# A minibinder against a PqqD family protein

How can a helix cover an oily patch of protein while also suiting the charges around it? This site on a PqqD family protein from Collinsella poses that problem: aromatic and aliphatic side chains lie close to acidic and basic ones, which are costly to bury without a partner.

Target sequence: MGERRQDIGVGALLFESEPDEERLCIEARMLTDGGMVIHQESEGDLTLWCFEESPHRVDTVLGHEAVRGLAEYFHVDTTEQLVEVLVMEFCGYDAAVRVRRLLKRLELAYEVHEHPVVR

Starting binder, 70 residues: SYRRERLRDFFTVFFSQAFKYKRLVRQGRDPDEAFRETATEFLRLVREQGFQELGISDEEIVEQLERLRN

Computed backbone of the complex, before any changes:
């Protein structure tokens, strides 16, 4: 079984909190089907207070058509180029929120998946 | 759901004020002043963005901000 991993330019860190802060990590990950996930994960007392769960994981999931729409908006041709633009334009603690705002403004479809699902 | 979306937005704003507090103190601002500034601004943002609908009290918010000072 081979791991489907794209090591160059297909995933990138958009934000990572400092060691003395509540843990928050945000990444962009390209999928083999041409889609994309903006993964947000946090852990700590503030996370537990806010969401009643820690760690807390949120995925913003874009299908192939939404990814293509972003690429067209940014005038880039490759997934590597798109990830580079996302790093430049969206790095920060609010990266996932800002990406979702852009997707809404451009009328591009996305889904939000929280993990683990509350039992 | 709508409530979960609002909670995620609230958390982002909260984290922004936590970061601002830490930065102000790191830059030499008096911790009491930094706290009052960030708490006041956060409570203003709560009203501006309608986070009162989440049912989180001003007191709860201030208590959570106080934990940053430790």

All structures and binding effects described here are computed, not measured.

The binder's first helix supplies most of the interface, while a loop and the third helix meet target W49. Each trial alters the running best, initially the starting design, and its changes carry forward only where stated.

## The first helix and the surface around target W49

Trial 1. Is R4->K with E5->Y a gain, a loss, or a wash?

Prediction: A loss. Binder R4 and E5 form salt bridges with target E114 and K104, respectively. The shorter lysine only grazes E114, and the uncharged tyrosine finds no lasting partner. Losing the bridges probably explains the decline, though their shares cannot be separated.

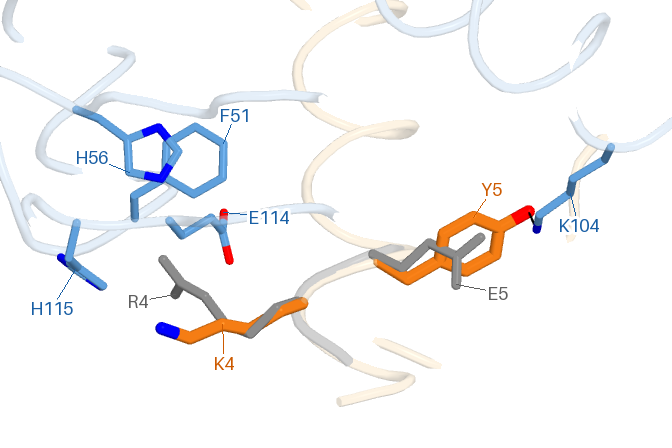
R4->K and E5->Y near target K104 and E114, with old side chains gray, new ones orange and target residues blue. Each close-up shows one of several predicted models, with close polar atoms joined by dashes; only those that persist from model to model count as bonds in the text.

Trial 2. Would the L7->F variant outcompete the running best for the target?

Prediction: Plausibly not; they look evenly matched. Binder L7 rests against target C50 and F51, whereas phenylalanine meets F51 alone. Either hydrophobic side chain seems adequate here.

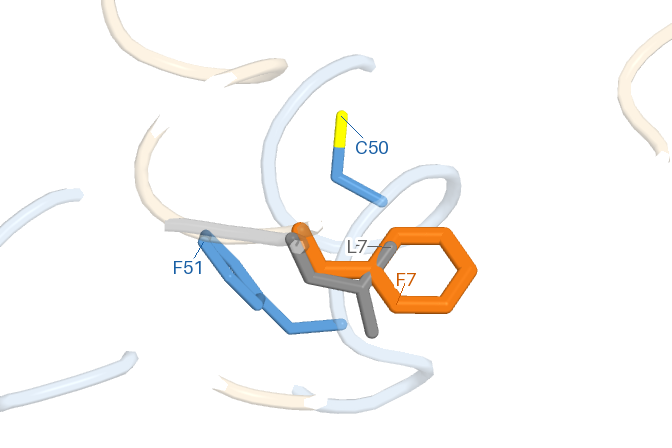
L7->F beside target C50 and F51.

Trial 3. What's the likely effect of T12->K with E60->Q?

Prediction: Likely a large loss in binding. Binder K12 keeps threonine's contacts with target Y93, D94 and V97 but brings a positive charge near target R101. Binder Q60 loses glutamate's hydrogen bond and most of its contact with target W49. Charge repulsion is a plausible cause, although neither change is tested alone.

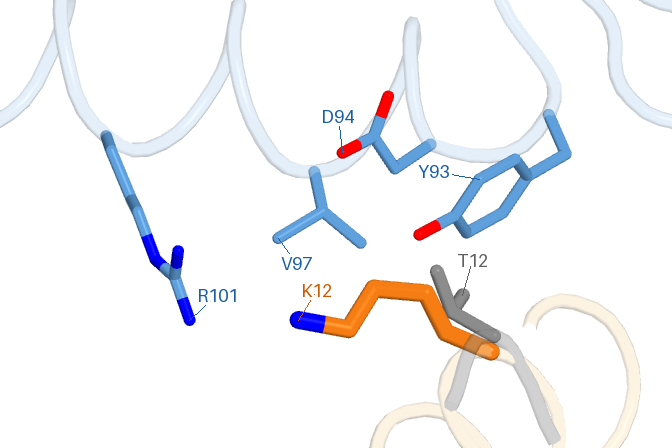
T12->K among target Y93, D94, V97 and R101.

Trial 4. Compared with the running best, does T12->M with S16->W improve binding?

Prediction: No, binding is expected to be on a par. The binder shifts, and its residue 12 leaves target Y93, D94 and V97 for F51 and V58. Binder W16 covers the vacated patch, where serine meets only Y93, and hydrogen-bonds to target Q40 and the Y93 backbone. Losses elsewhere, including the bridge from binder R4 to target E114, may offset these additions.

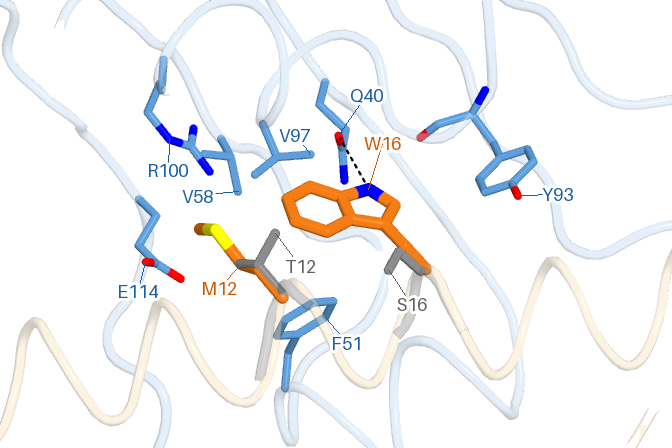
T12->M and S16->W near target Q40, F51, V58 and Y93, with the old binder laid onto the new pose.

Trial 5. If L7->S and E60->D were the only differences from the running best, would binding remain the same?

Prediction: No, modelled binding would decrease. Binder S7 still meets target F51 but loses C50, and the shorter D60 touches target W49 without the hydrogen bond. A small polar serine may cover this oily surface poorly, though aspartate could also contribute.

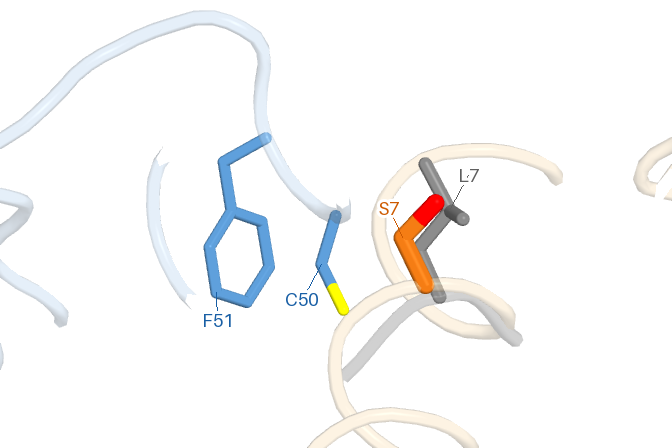
L7->S beside target C50 and F51.

## The middle of the first helix

Trial 6. A quick check on S16->G: gain, loss, or wash?

Prediction: A gain, and G16 carries forward. Binder S16 lies against target Y93, which glycine scarcely reaches. The hydrogen bond from binder E60 to target W49 also disappears, so it seems dispensable. These contacts do not explain the improvement, especially as glycine usually destabilizes a helix.

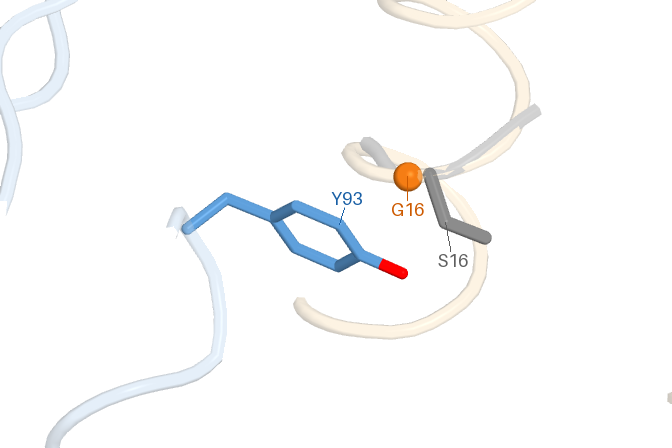
S16->G next to target Y93.

Trial 7. Would a variant with F15->P and Q64->F outcompete the running best?

Prediction: No, plausibly it would lose by a wide margin. In the running best, binder F15 contacts target F15, E22, L24 and Y93, and binder Q64 meets target W49. The variant cannot be placed reliably, so its contacts are unknown. Proline lacks a backbone amide hydrogen and may disrupt the first helix, but an effect of F64 cannot be excluded.

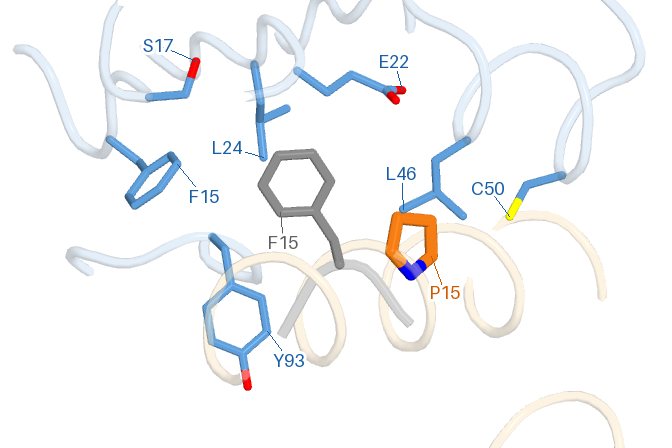
F15->P with target F15, E22, L24 and Y93.

Trial 8. What's the likely effect of F11->H with A18->V?

Prediction: Likely no real change. Binder H11 retains phenylalanine's contacts with target L46, C50 and F51, losing S42 but adding a hydrogen bond to T47. Binder V18 just brushes target L46, where alanine has no regular contact. A flat ring with a polar partner may compensate for being less oily.

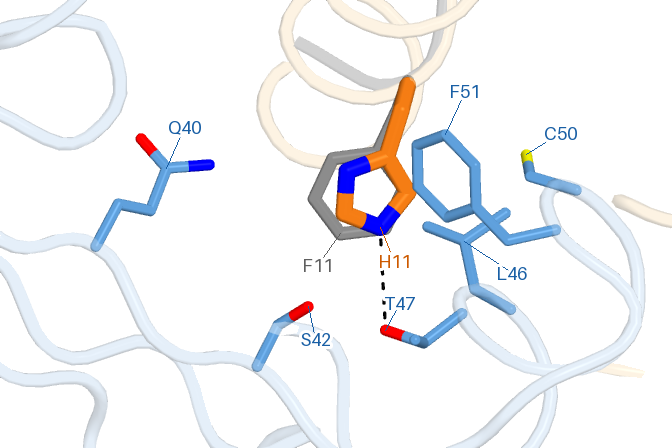
F11->H among target S42, L46, T47, C50 and F51.

Trial 9. Does the version with L7->F and F15->H bind better than the running best?

Prediction: No, computed binding is about level. Binder F7 now keeps target C50 and loses F51. Binder H15 trades phenylalanine's contacts with target F15 and Y93 for L46, stays against L24 and hydrogen-bonds to E22. Phenylalanine therefore appears replaceable at binder position 15.

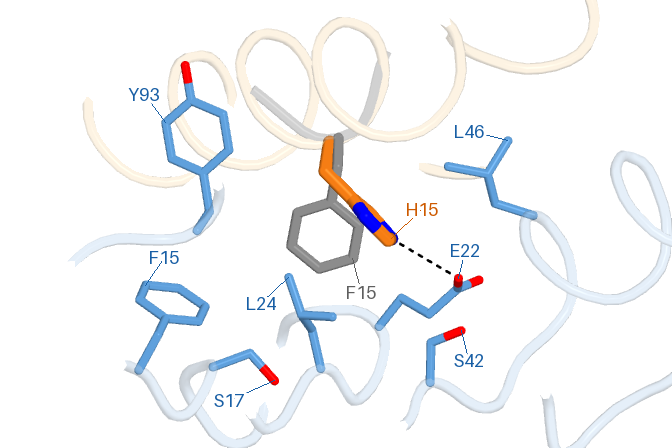
F15->H near target E22, L24, L46 and Y93.

Trial 10. If only R8->W and F11->Y differed from the running best, would binding stay the same?

Prediction: No, it would be expected to fall. Binder W8 still covers target F51 and V58 and adds H56, but cannot form arginine's salt bridge with target E114. Binder Y11 keeps the ring's contacts and adds hydrogen bonds to target E22 and T47. The missing bridge, or the cost of burying a hydroxyl, may outweigh the new bonds.

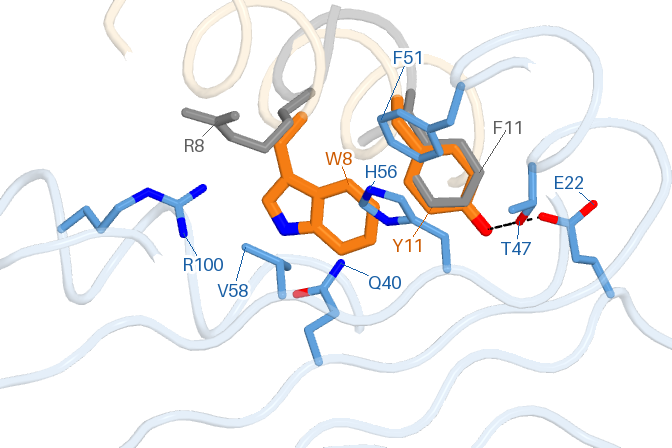
R8->W and F11->Y among target E22, T47, F51, H56 and V58.

Trial 11. F14->M with E60->A: gain, loss, or wash?

Prediction: A gain, and both changes join G16 in the running best. Binder M14 meets target L46 and W49 as phenylalanine does, while binder residue 60 only skims W49 before and after. Elsewhere, binder F10 reaches target C50, binder F11 meets target T47, and binder K22 hydrogen-bonds to the backbone of target D20. Flexible methionine may let the helix settle, but neither change can take sole credit.

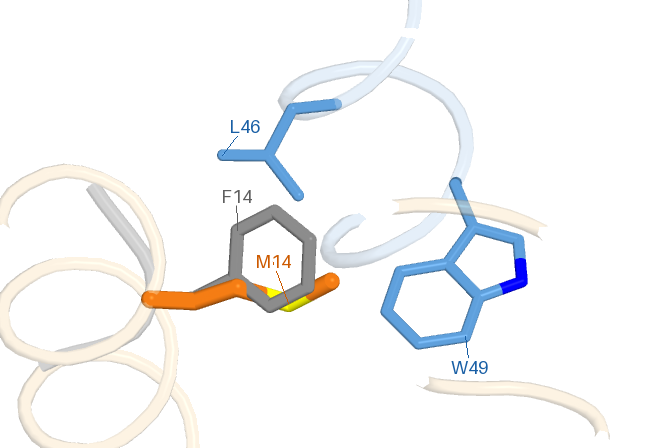
F14->M against target L46 and W49.

## The surface around target E114

Trial 12. Would a variant with R4->F and A60->Y outcompete the running best?

Prediction: No, plausibly it would fall far behind. Binder R4 bridges to target E114 and touches V118, while binder A60 grazes target W49; neither aromatic replacement holds a contact. The binder shifts, its E5 loses target K104, and its L7 and R8 leave target F51. This suggests that R4 helps position the helix, although Y60 may share the blame.

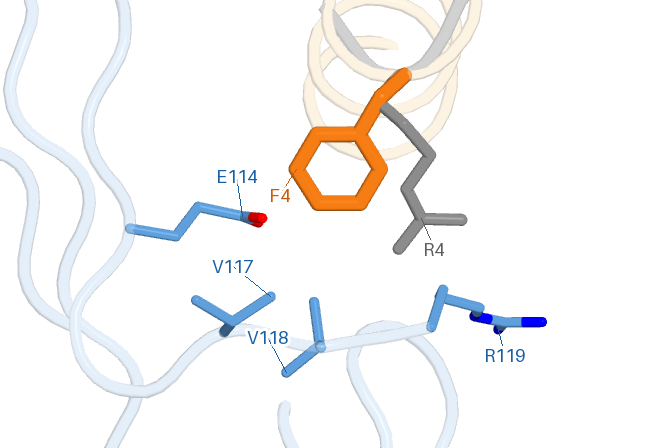
R4->F near target E114 and V118, with the old binder laid onto the new pose.

Trial 13. What's the likely effect of R8->L with I61->L?

Prediction: Likely a loss in binding. Binder L8 preserves the contacts with target F51 and V58 but gives up the bridge to E114. Binder residue 61 hardly reaches target W49 in either form. As with tryptophan, nonpolar contact alone seems a poor substitute for arginine.

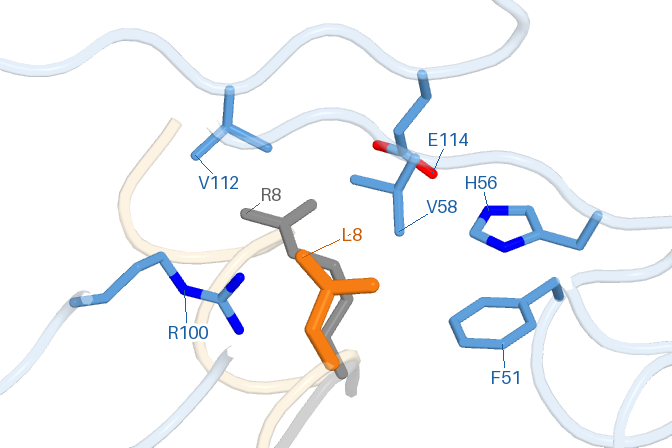
R8->L near target F51, V58 and E114.

Trial 14. Against the running best, does R8->K with F10->L improve binding?

Prediction: No, modelled binding declines. Binder K8 keeps target F51, V58 and the E114 bridge, but binder L10 loses most of phenylalanine's contact with target W49 and C50. Binder E5 and F19 also lose target K104 and E21, respectively. Keeping the charge at position 8 is not enough here; arginine's shape, the F10 ring, or both may matter.

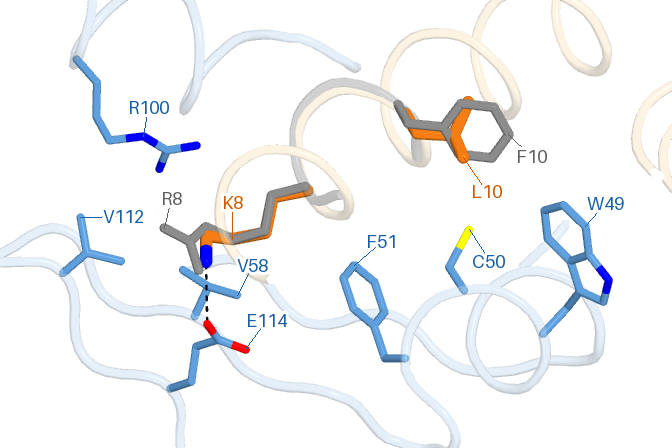
R8->K and F10->L near target W49, C50, F51, V58 and E114.

## The surface around target E22 and L46

Trial 15. With F15->A and F42->L as the only differences, would binding remain the same?

Prediction: No, computed binding would increase, and both changes carry forward. Binder A15 gives up the ring's contacts with target F15, E22, L24 and Y93, and only brushes L46. Binder F19, a helical turn away, gains target S17 and L24, perhaps because alanine leaves it room. Binder residue 42, in the second helix, has no sustained target contact in either form but could act through the fold.

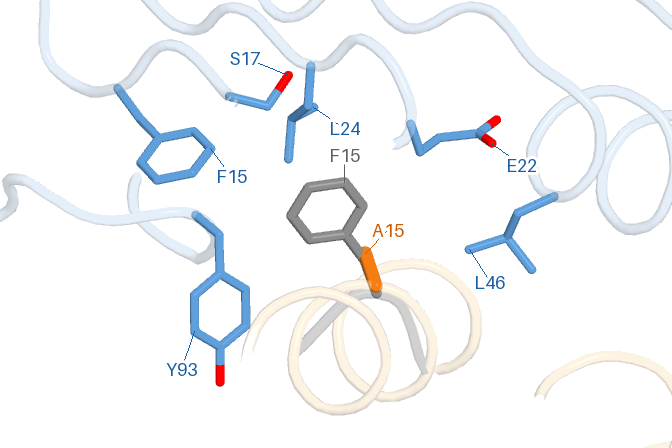
F15->A among target F15, S17, E22, L24, L46 and Y93.

Trial 16. Is D9->E with L68->N a gain, a loss, or a wash?

Prediction: A wash. Binder D9 scarcely reaches target V97, whereas the longer E9 rests against it and bridges to target R101. Binder N68 exchanges leucine's contact with target L46 for a hydrogen bond to E22, and binder E5 switches from target K104 to R100. The new polar interactions may merely repay the lost packing and the cost of shedding water.

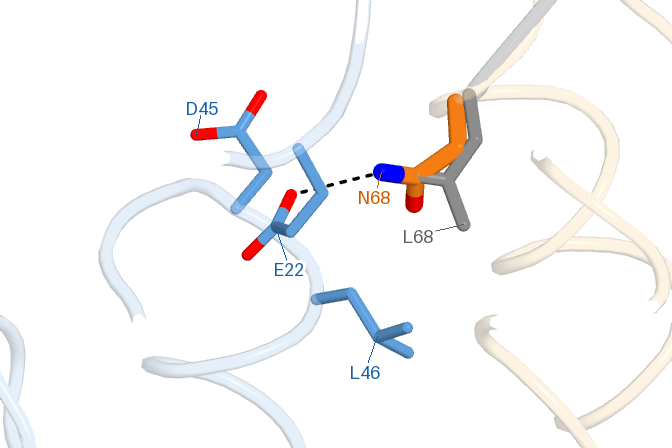
L68->N near target E22, D45 and L46.

## The whole interface

The overall best comes from trial 15 and carries F14->M, F15->A, S16->G, F42->L and E60->A. It is predicted to bind far better than the start, with a confidently modelled interface.

Final binder: SYRRERLRDFFTVMAGQAFKYKRLVRQGRDPDEAFRETATELLRLVREQGFQELGISDEAIVEQLERLRN

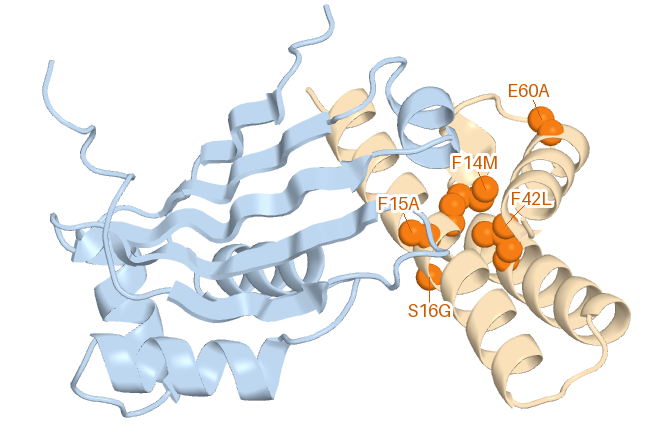
The final complex, with the target pale blue, the binder pale orange and side chains that differ from the start as orange spheres.

The predictions favor a helix with a hydrophobic middle and charged partners at one end. Binder F10, F11 and M14 cover the patch formed by target L46, W49, C50 and F51, supported by binder I56, Q64 and L68. Binder T12 meets target Y93, D94 and V97, while binder F19 and K22 engage the region around target E21. At the charged end, the predictions favor arginine at binder positions 4 and 8, facing target E114, and glutamate at 5, facing target K104.

Small residues are favored at binder positions 15, 16 and 60. Leucine or phenylalanine appears acceptable at 7, as does histidine at 11. The predictions discourage replacing either arginine, or placing serine at 7, leucine at 10, lysine at 12 or proline at 15. Most of these preferences come from paired changes, so they remain inferences about individual positions.